Changing a Nanobody Against Ribonuclease VapC

The target was ribonuclease VapC from Arcanobacterium.

Target sequence: MKYLLDTNVISALRRPEKNQSVFDWAKNIPPEDTYICSLTAAEIGRGIKAIAAKDELQARVLTQWFEGQVLPAFSGRILSFDLDAALIFRNFEVPAKAPIDDAYIAAIAQAHGLTVVSRNTKHFLPLGIDVVSP

Starting nanobody, numbered sequentially along the chain: QVQLVETGGGLVQPGGSLRLSCTASGFTFSSSDMTWYRQAPGKQRELVAVIGSDGDGTNYTDSVRGRFTISRDNTKNMVYLQMNSLKPEDTAVYYCNVLLGPSWGQGTQVTVSS

The two are predicted to dock like this:
Amino acid sequence: MKYLLDTNVISALRRPEKNQSVFDWAKNIPPEDTYICSLTAAEIGRGIKAIAAKDELQARVLTQWFEGQVLPAFSGRILSFDLDAALIFRNFEVPAKAPIDDAYIAAIAQAHGLTVVSRNTKHFLPLGIDVVSP
Amino acid sequence: QVQLVETGGGLVQPGGSLRLSCTASGFTFSSSDMTWYRQAPGKQRELVAVIGSDGDGTNYTDSVRGRFTISRDNTKNMVYLQMNSLKPEDTAVYYCNVLLGPSWGQGTQVTVSS
């Protein structure tokens, strides 16, 4: 089984000592069976920019983690929102039933036969896609 | 570009100890979380331990907690796994890796047998 990780799961894996449920979920999952989408990469980058306004040193640490670890680790496993995903996305009732950003992620996952891994499964369940909580 | 070289494996009796070493290159080691995985014959590779880039945060799978200790030396780009109280169930090829990284070294064989 192959997985699409949302932003919260990737962020929690930066501090596995503080996120036992994510560690326990991940320990039997081969890294090569995990994916992210380009929207998650954008969300992480925007989050780091927001942190830089408050704490430039922490933003530098997170940038080094993101660019030095996350992006290289997922090279070849970062999925785009393409036409196949768009034709799935058009059928989702958003924003009425779920956040629109989560619907983009859900459409990518379904187009690739992936299960979404999220700490906020309630955002995905109304979309009728495969989702698990770590 | 990522290169991971594991050493220190061997044959040891139950109750024995081994210390594994991993030399890492081709990435920013001091900014990367590091892991040890193992793969027993006929099984999928499993995460054994993780250590944060600064060395303070560690976590372990339940079967090794209290027996194994992960550590790192950022000045030498090395990760270690001290394995104590070894059991036959610990027999596997051990791999170090960057957390979430898809690149693997050759691994080092650990065999625990009487």

All structures and binding effects described here were computed, and none was measured.

Mutant 1. With N59D and L99F introduced, the predicted affinity of the binder for the target fell sharply. N59, in the binder's CDR2, had hydrogen-bonded to target Q20 and rested against F23, while L99, in CDR3, had only grazed target L13, Q69 and A73. The mutant gave no reliable pose, and this pair alone could not show which change was responsible.

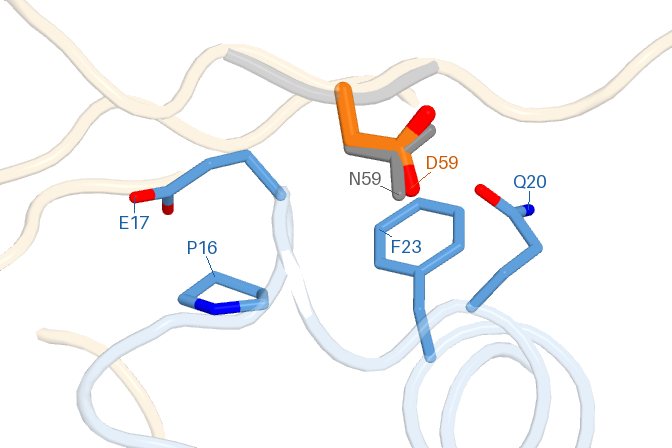
N59D near target P16, E17, Q20 and F23, with the mutant laid onto the earlier pose, the old side chain gray, the new one orange and target residues blue. Dashes in these pictures mark polar contacts in a single prediction; some don't hold up in repeat predictions, and the text doesn't count them.

Mutant 2. Owing to S32L and T58S, the modelled complex weakened greatly. Binder S32, in CDR1, had lain at the edge of target G68 and Q69, and T58, in CDR2, had brushed target E17. No dependable pose emerged, and such faint original contacts did not explain so large a loss.

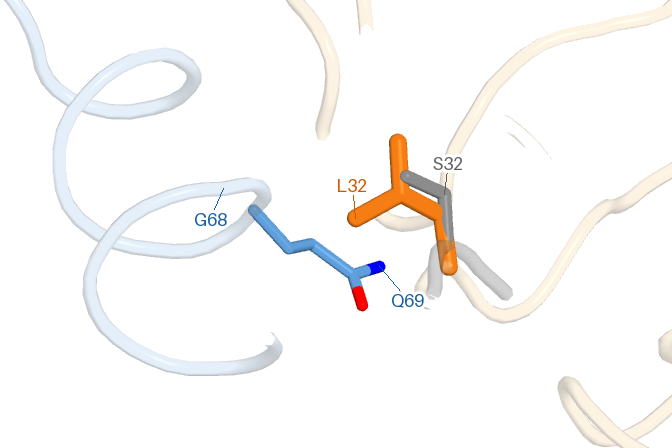
S32L beside target G68 and Q69.

Mutant 3. N59D alone brought a large predicted loss in complex formation. The binder had no well-defined pose, so this change sufficed to account for mutant 1. Aspartate is about the size of asparagine, but it carries a negative charge and cannot donate a side-chain hydrogen bond. The site between target Q20 and the nonpolar ring of F23 probably suited a neutral amide better.

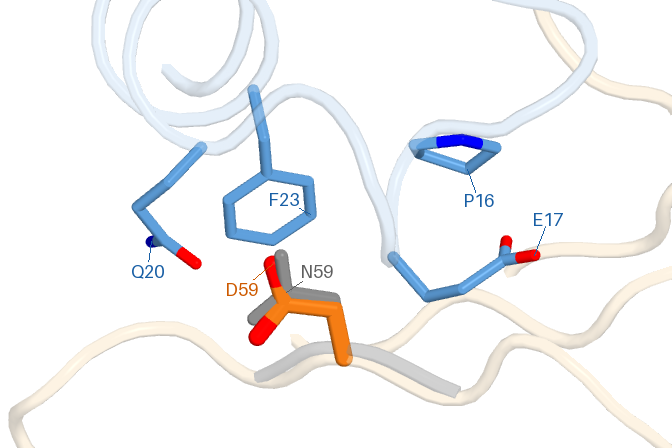
N59D near target P16, E17, Q20 and F23, with the mutant laid onto the earlier pose.

Mutant 4. L100N was expected to weaken the complex. In the binder's CDR3, L100 had packed against target L13 and F74, while its backbone hydrogen-bonded to R77. Asparagine gave no trustworthy pose, plausibly because a polar amide is a poor partner for those hydrophobic side chains.

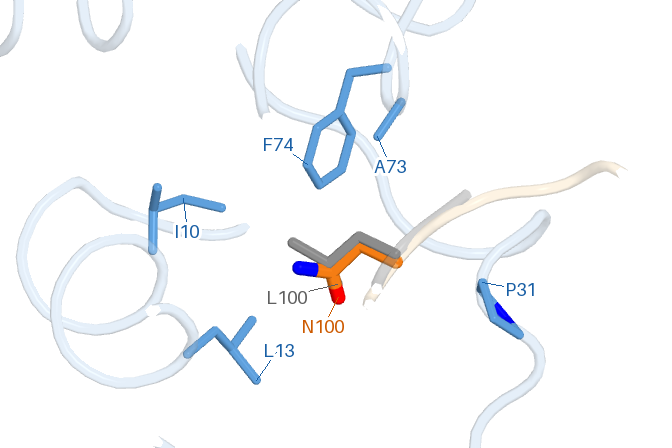
L100N among target I10, L13, P31, A73 and F74.

Mutant 5. With G57V and L100M introduced, predicted affinity dropped steeply. Binder G57, in CDR2, had made only glancing contact with target E17, and the mutant could not be placed reliably. Valine restricts a backbone that glycine leaves free, and flexible methionine may have fitted target L13 and F74 less snugly than leucine. Neither change was tested alone.

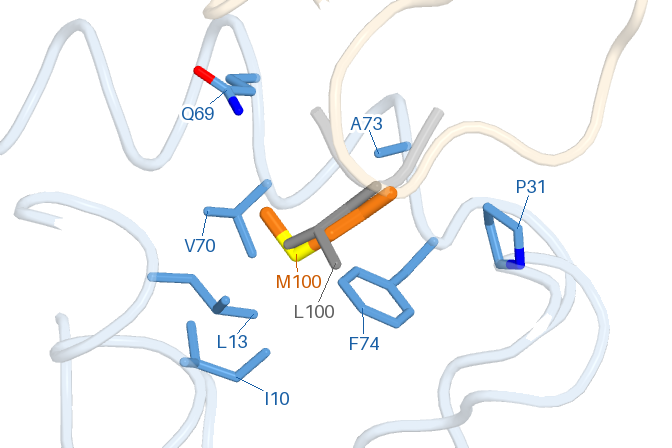
L100M among target I10, L13, P31, A73 and F74.

Mutant 6. Owing to L100F, the modelled complex strengthened. Like leucine, the binder's phenylalanine packed against target L13 and F74 and kept the backbone hydrogen bond to R77. With the partners unchanged, the likely advantage was a larger, rigid ring that filled the hydrophobic patch more completely. This mutant became the working design.

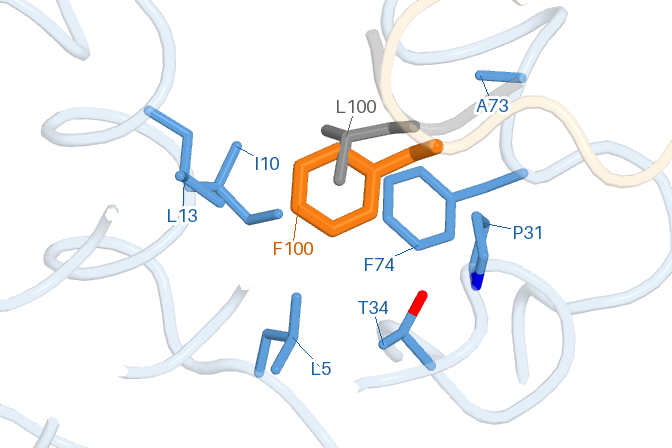
L100F surrounded by target L5, I10, L13, P31, A73 and F74.

Mutant 7. The computed consequence of S32Y was a large loss in binding. Where the binder's serine had skimmed target G68 and Q69, tyrosine lay against W65 and Q69, and the pose shifted. Binder T28 gained a hydrogen bond to target Q64, and binder D33 formed a salt bridge with target R15. However, D33 lost its packing and backbone hydrogen bond with target Q69, and binder S31 left target Q64. The bulky ring apparently displaced CDR1 from a better seat.

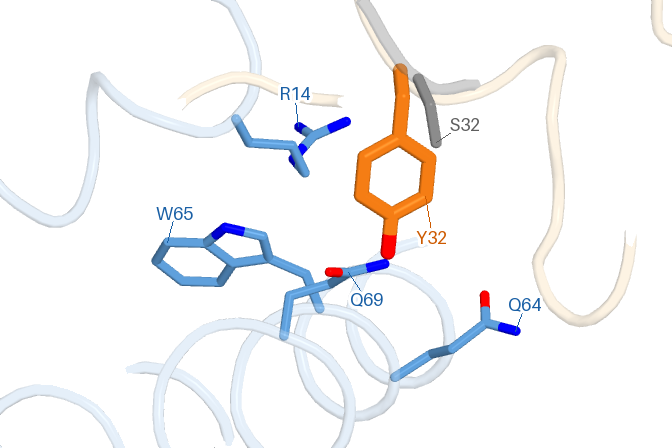
S32Y near target R14, Q64, W65 and Q69, with the old binder laid onto the new pose.

Mutant 8. S31D with L99I was expected to weaken the complex severely. In the working design, binder S31 had rested on target Q64, and binder L99 on target L13. No credible pose remained. The new charge in CDR1 or the branching of isoleucine close to the CDR3 backbone could have been at fault.

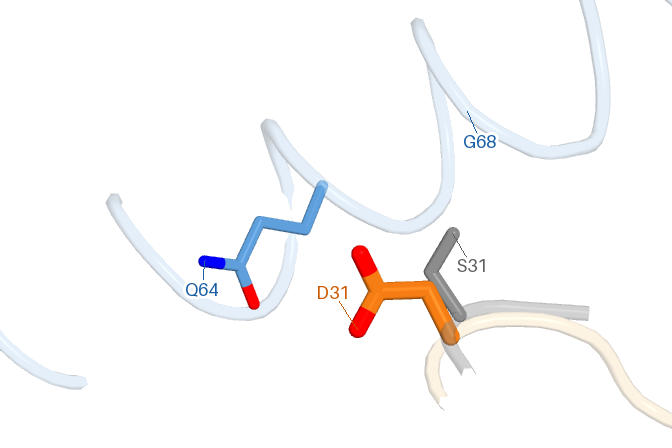
S31D beside target Q64 and G68.

Mutant 9. With G55T and L99R introduced, predicted affinity rose. The binder's R99 still packed on target L13 and also hydrogen-bonded to its backbone, a dual role open to a long side chain with a polar tip. In CDR2, G55 had made no steady contact, whereas T55 lightly touched target R15 and E17. Nearby, binder D54 gained a salt bridge with target R14, and binder N59 settled against target P16. The credit could not be divided, and both changes joined L100F in the working design.

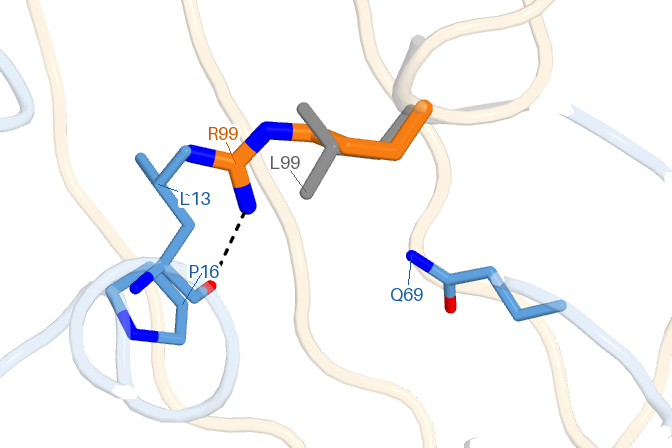
L99R near target L13, P16 and Q69.

Mutant 10. Owing to R99K and F100G, the modelled complex became much weaker, and it had no reliable pose. Glycine removed the binder ring that by now packed on target I10, L13 and F74, a likely cause of the loss. Lysine kept the charge of arginine but may not have reproduced its hydrogen bond to the target's L13 backbone.

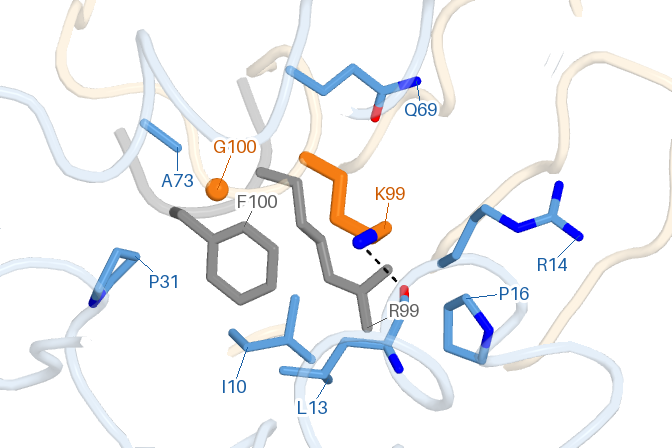
F100G and R99K near target I10, L13, R14, P16, P31 and Q69.

Mutant 11. G57H with G101V produced a predicted loss in complex formation. Both binder glycines had been at the fringe of the interface. H57 packed against and hydrogen-bonded to target R15 and E17, and V101, in CDR3, packed on target A73. Meanwhile, the binder's framework residue Y37 lost its contact with target P31. That loss, or strain in loops deprived of glycine, may have outweighed the additions.

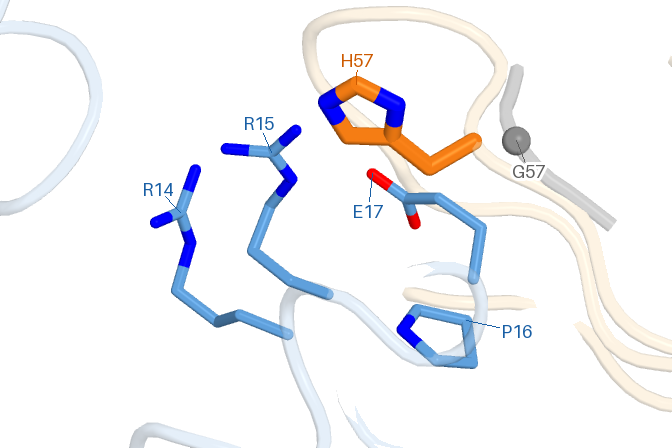
G57H beside target R14, R15, P16 and E17.

Mutant 12. S31I with D33T was expected to strengthen the complex. In the binder's CDR1, I31 extended the serine's contact with target Q64 to include G68. A helical glycine leaves exposed surface that a nonpolar side chain can cover, which may have helped. T33 kept the backbone hydrogen bond to target Q69 without the aspartate's packing there, and binder R99 lost its hydrogen bond to target L13. Both changes entered the working design, with their separate contributions unresolved.

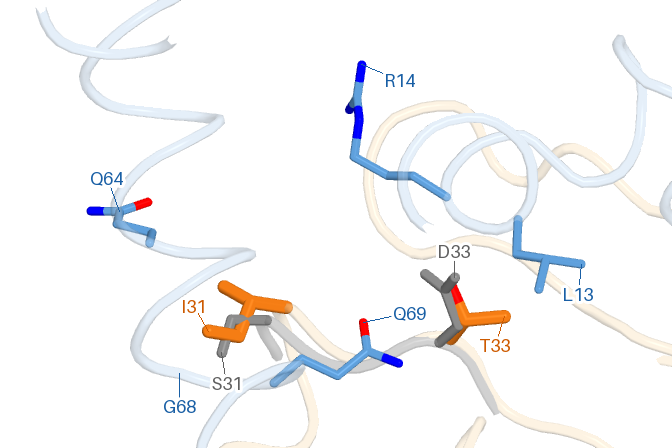
S31I and D33T near target L13, R14, Q64, G68 and Q69.

Mutant 13. With G52L and G101T introduced, predicted affinity fell a long way. Binder G52, in CDR2, had just reached target P16, and G101 had lain loosely near target P31, A73 and R77. No dependable pose was found. Either new side chain might have crowded the interface or altered its loop.

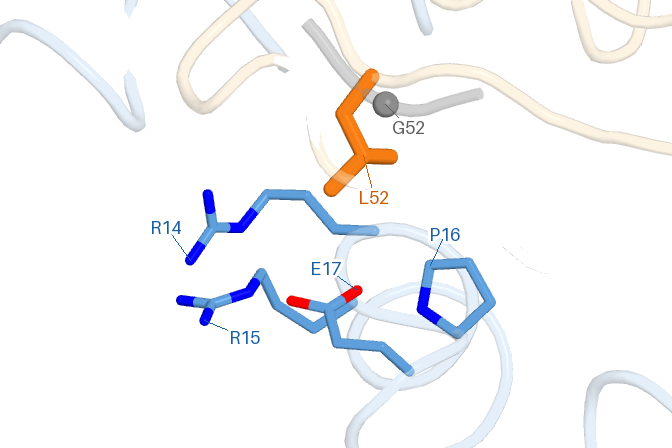
G52L near target R14, R15, P16 and E17.

Mutant 14. After T33D and G52L, the modelled complex stayed about as strong as before. Binder L52 packed on target P16, the restored D33 packed on target Q69 again, and binder R99 regained its hydrogen bond to target L13. In exchange, binder V50 lost its packing on target P16, N59 its hydrogen bond to the P16 backbone, and S32 its packing on target Q69. Gains and losses seemed to cancel, and the working design was retained.

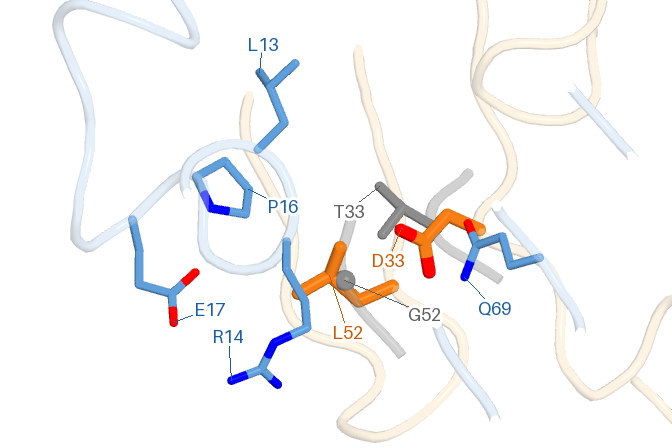
T33D and G52L near target L13, R14, P16, E17 and Q69.

Mutant 15. The computed consequence of S32Q and T55H was weaker binding. Binder Q32 kept the serine's packing on target Q69 and added a hydrogen bond to the G68 backbone, while binder T33 gained one to target Q69. In CDR2, however, H55 lost the hydrogen bond that T55 had by then formed with target E17, and binder D54 lost its salt bridge with target R14. These losses offered one possible explanation.

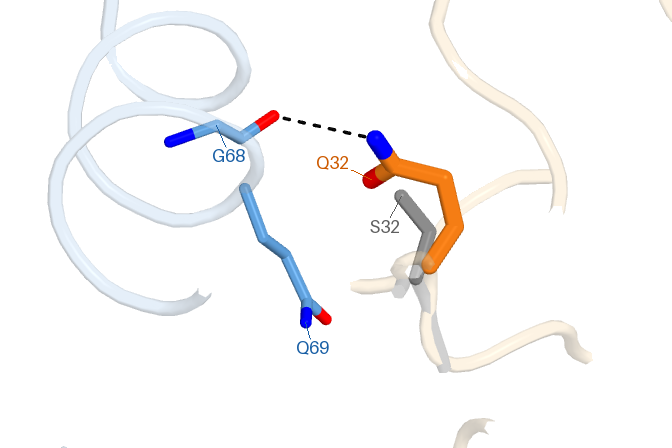
S32Q beside target G68 and Q69.

Mutant 16. G52L alone was expected to weaken the complex greatly. The binder's leucine packed on target P16, which glycine had only brushed, and the contacts did not explain the loss. Since the same change had been tolerated alongside D33 in mutant 14, its effect appeared to depend on the residue at binder position 33.

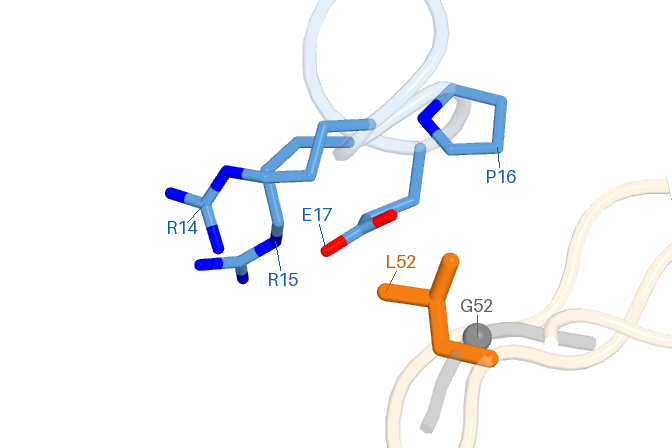
G52L beside target R14, R15, P16 and E17.

Mutant 17. With S32N introduced, predicted affinity fell. Like glutamine, the binder's asparagine packed on target Q69 and hydrogen-bonded to the G68 backbone, and binder T33 again gained a bond to target Q69. In CDR3, binder P102 lost its packing on target E32. Every larger residue tried at binder position 32 had appeared in a poorer mutant, suggesting that small size mattered more there than added hydrogen bonds.

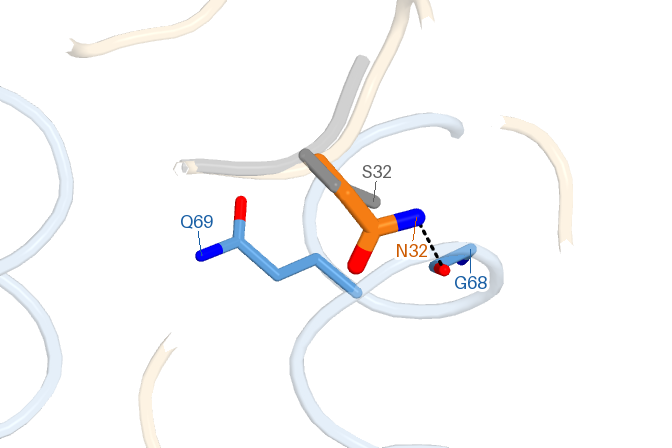
S32N beside target G68 and Q69.

Mutant 18. Owing to D54F, the modelled complex weakened markedly. The binder's aspartate had formed a salt bridge with target R14, whereas phenylalanine packed against target V61 and W65. The new hydrophobic contact apparently could not replace the charge pair.

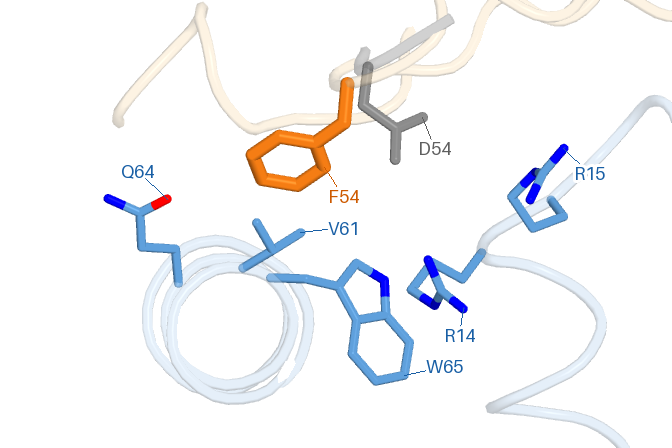
D54F near target R14, R15, V61, Q64 and W65.

The best design overall was mutant 12, carrying S31I, D33T, G55T, L99R and L100F. Its modelled interface was well defined, and it was predicted to bind far better than the starting nanobody.

Final sequence: QVQLVETGGGLVQPGGSLRLSCTASGFTFSISTMTWYRQAPGKQRELVAVIGSDTDGTNYTDSVRGRFTISRDNTKNMVYLQMNSLKPEDTAVYYCNVRFGPSWGQGTQVTVSS

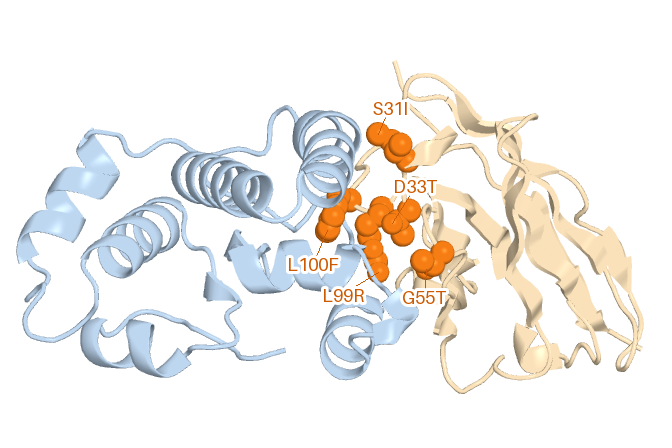
The whole final complex, with the target pale blue, the binder pale orange and the side chains that differ from the start shown as orange spheres.

Against this target, the predictions favored a large, rigid hydrophobic residue at binder position 100, where phenylalanine covered target I10, L13 and F74 and its backbone bonded to R77. Arginine at binder position 99 came with a gain, although its hydrogen bond did not persist. CDR2 did best with an acid at 54 for target R14, a small hydroxyl side chain at 55 for target E17, and a neutral amide at 59 for target P16, Q20 and F23. In CDR1, the favored set was nonpolar I31 against target Q64 and G68, small S32 against Q69, and T33 bonding to Q69 through its backbone. Binder Y37, L47, V50, P102 and W104, never varied, supplied further contact with target P16, F23, K27, P31 and E32.

The predictions argued against a negative charge at binder position 59, a polar residue or glycine at 100, enlargement of S32 and loss of the acid at 54. They also favored keeping binder G52, at least alongside T33, and, on the weaker evidence of paired changes, G57 and G101. New contacts were often not enough to raise predicted affinity, particularly when established ones were lost.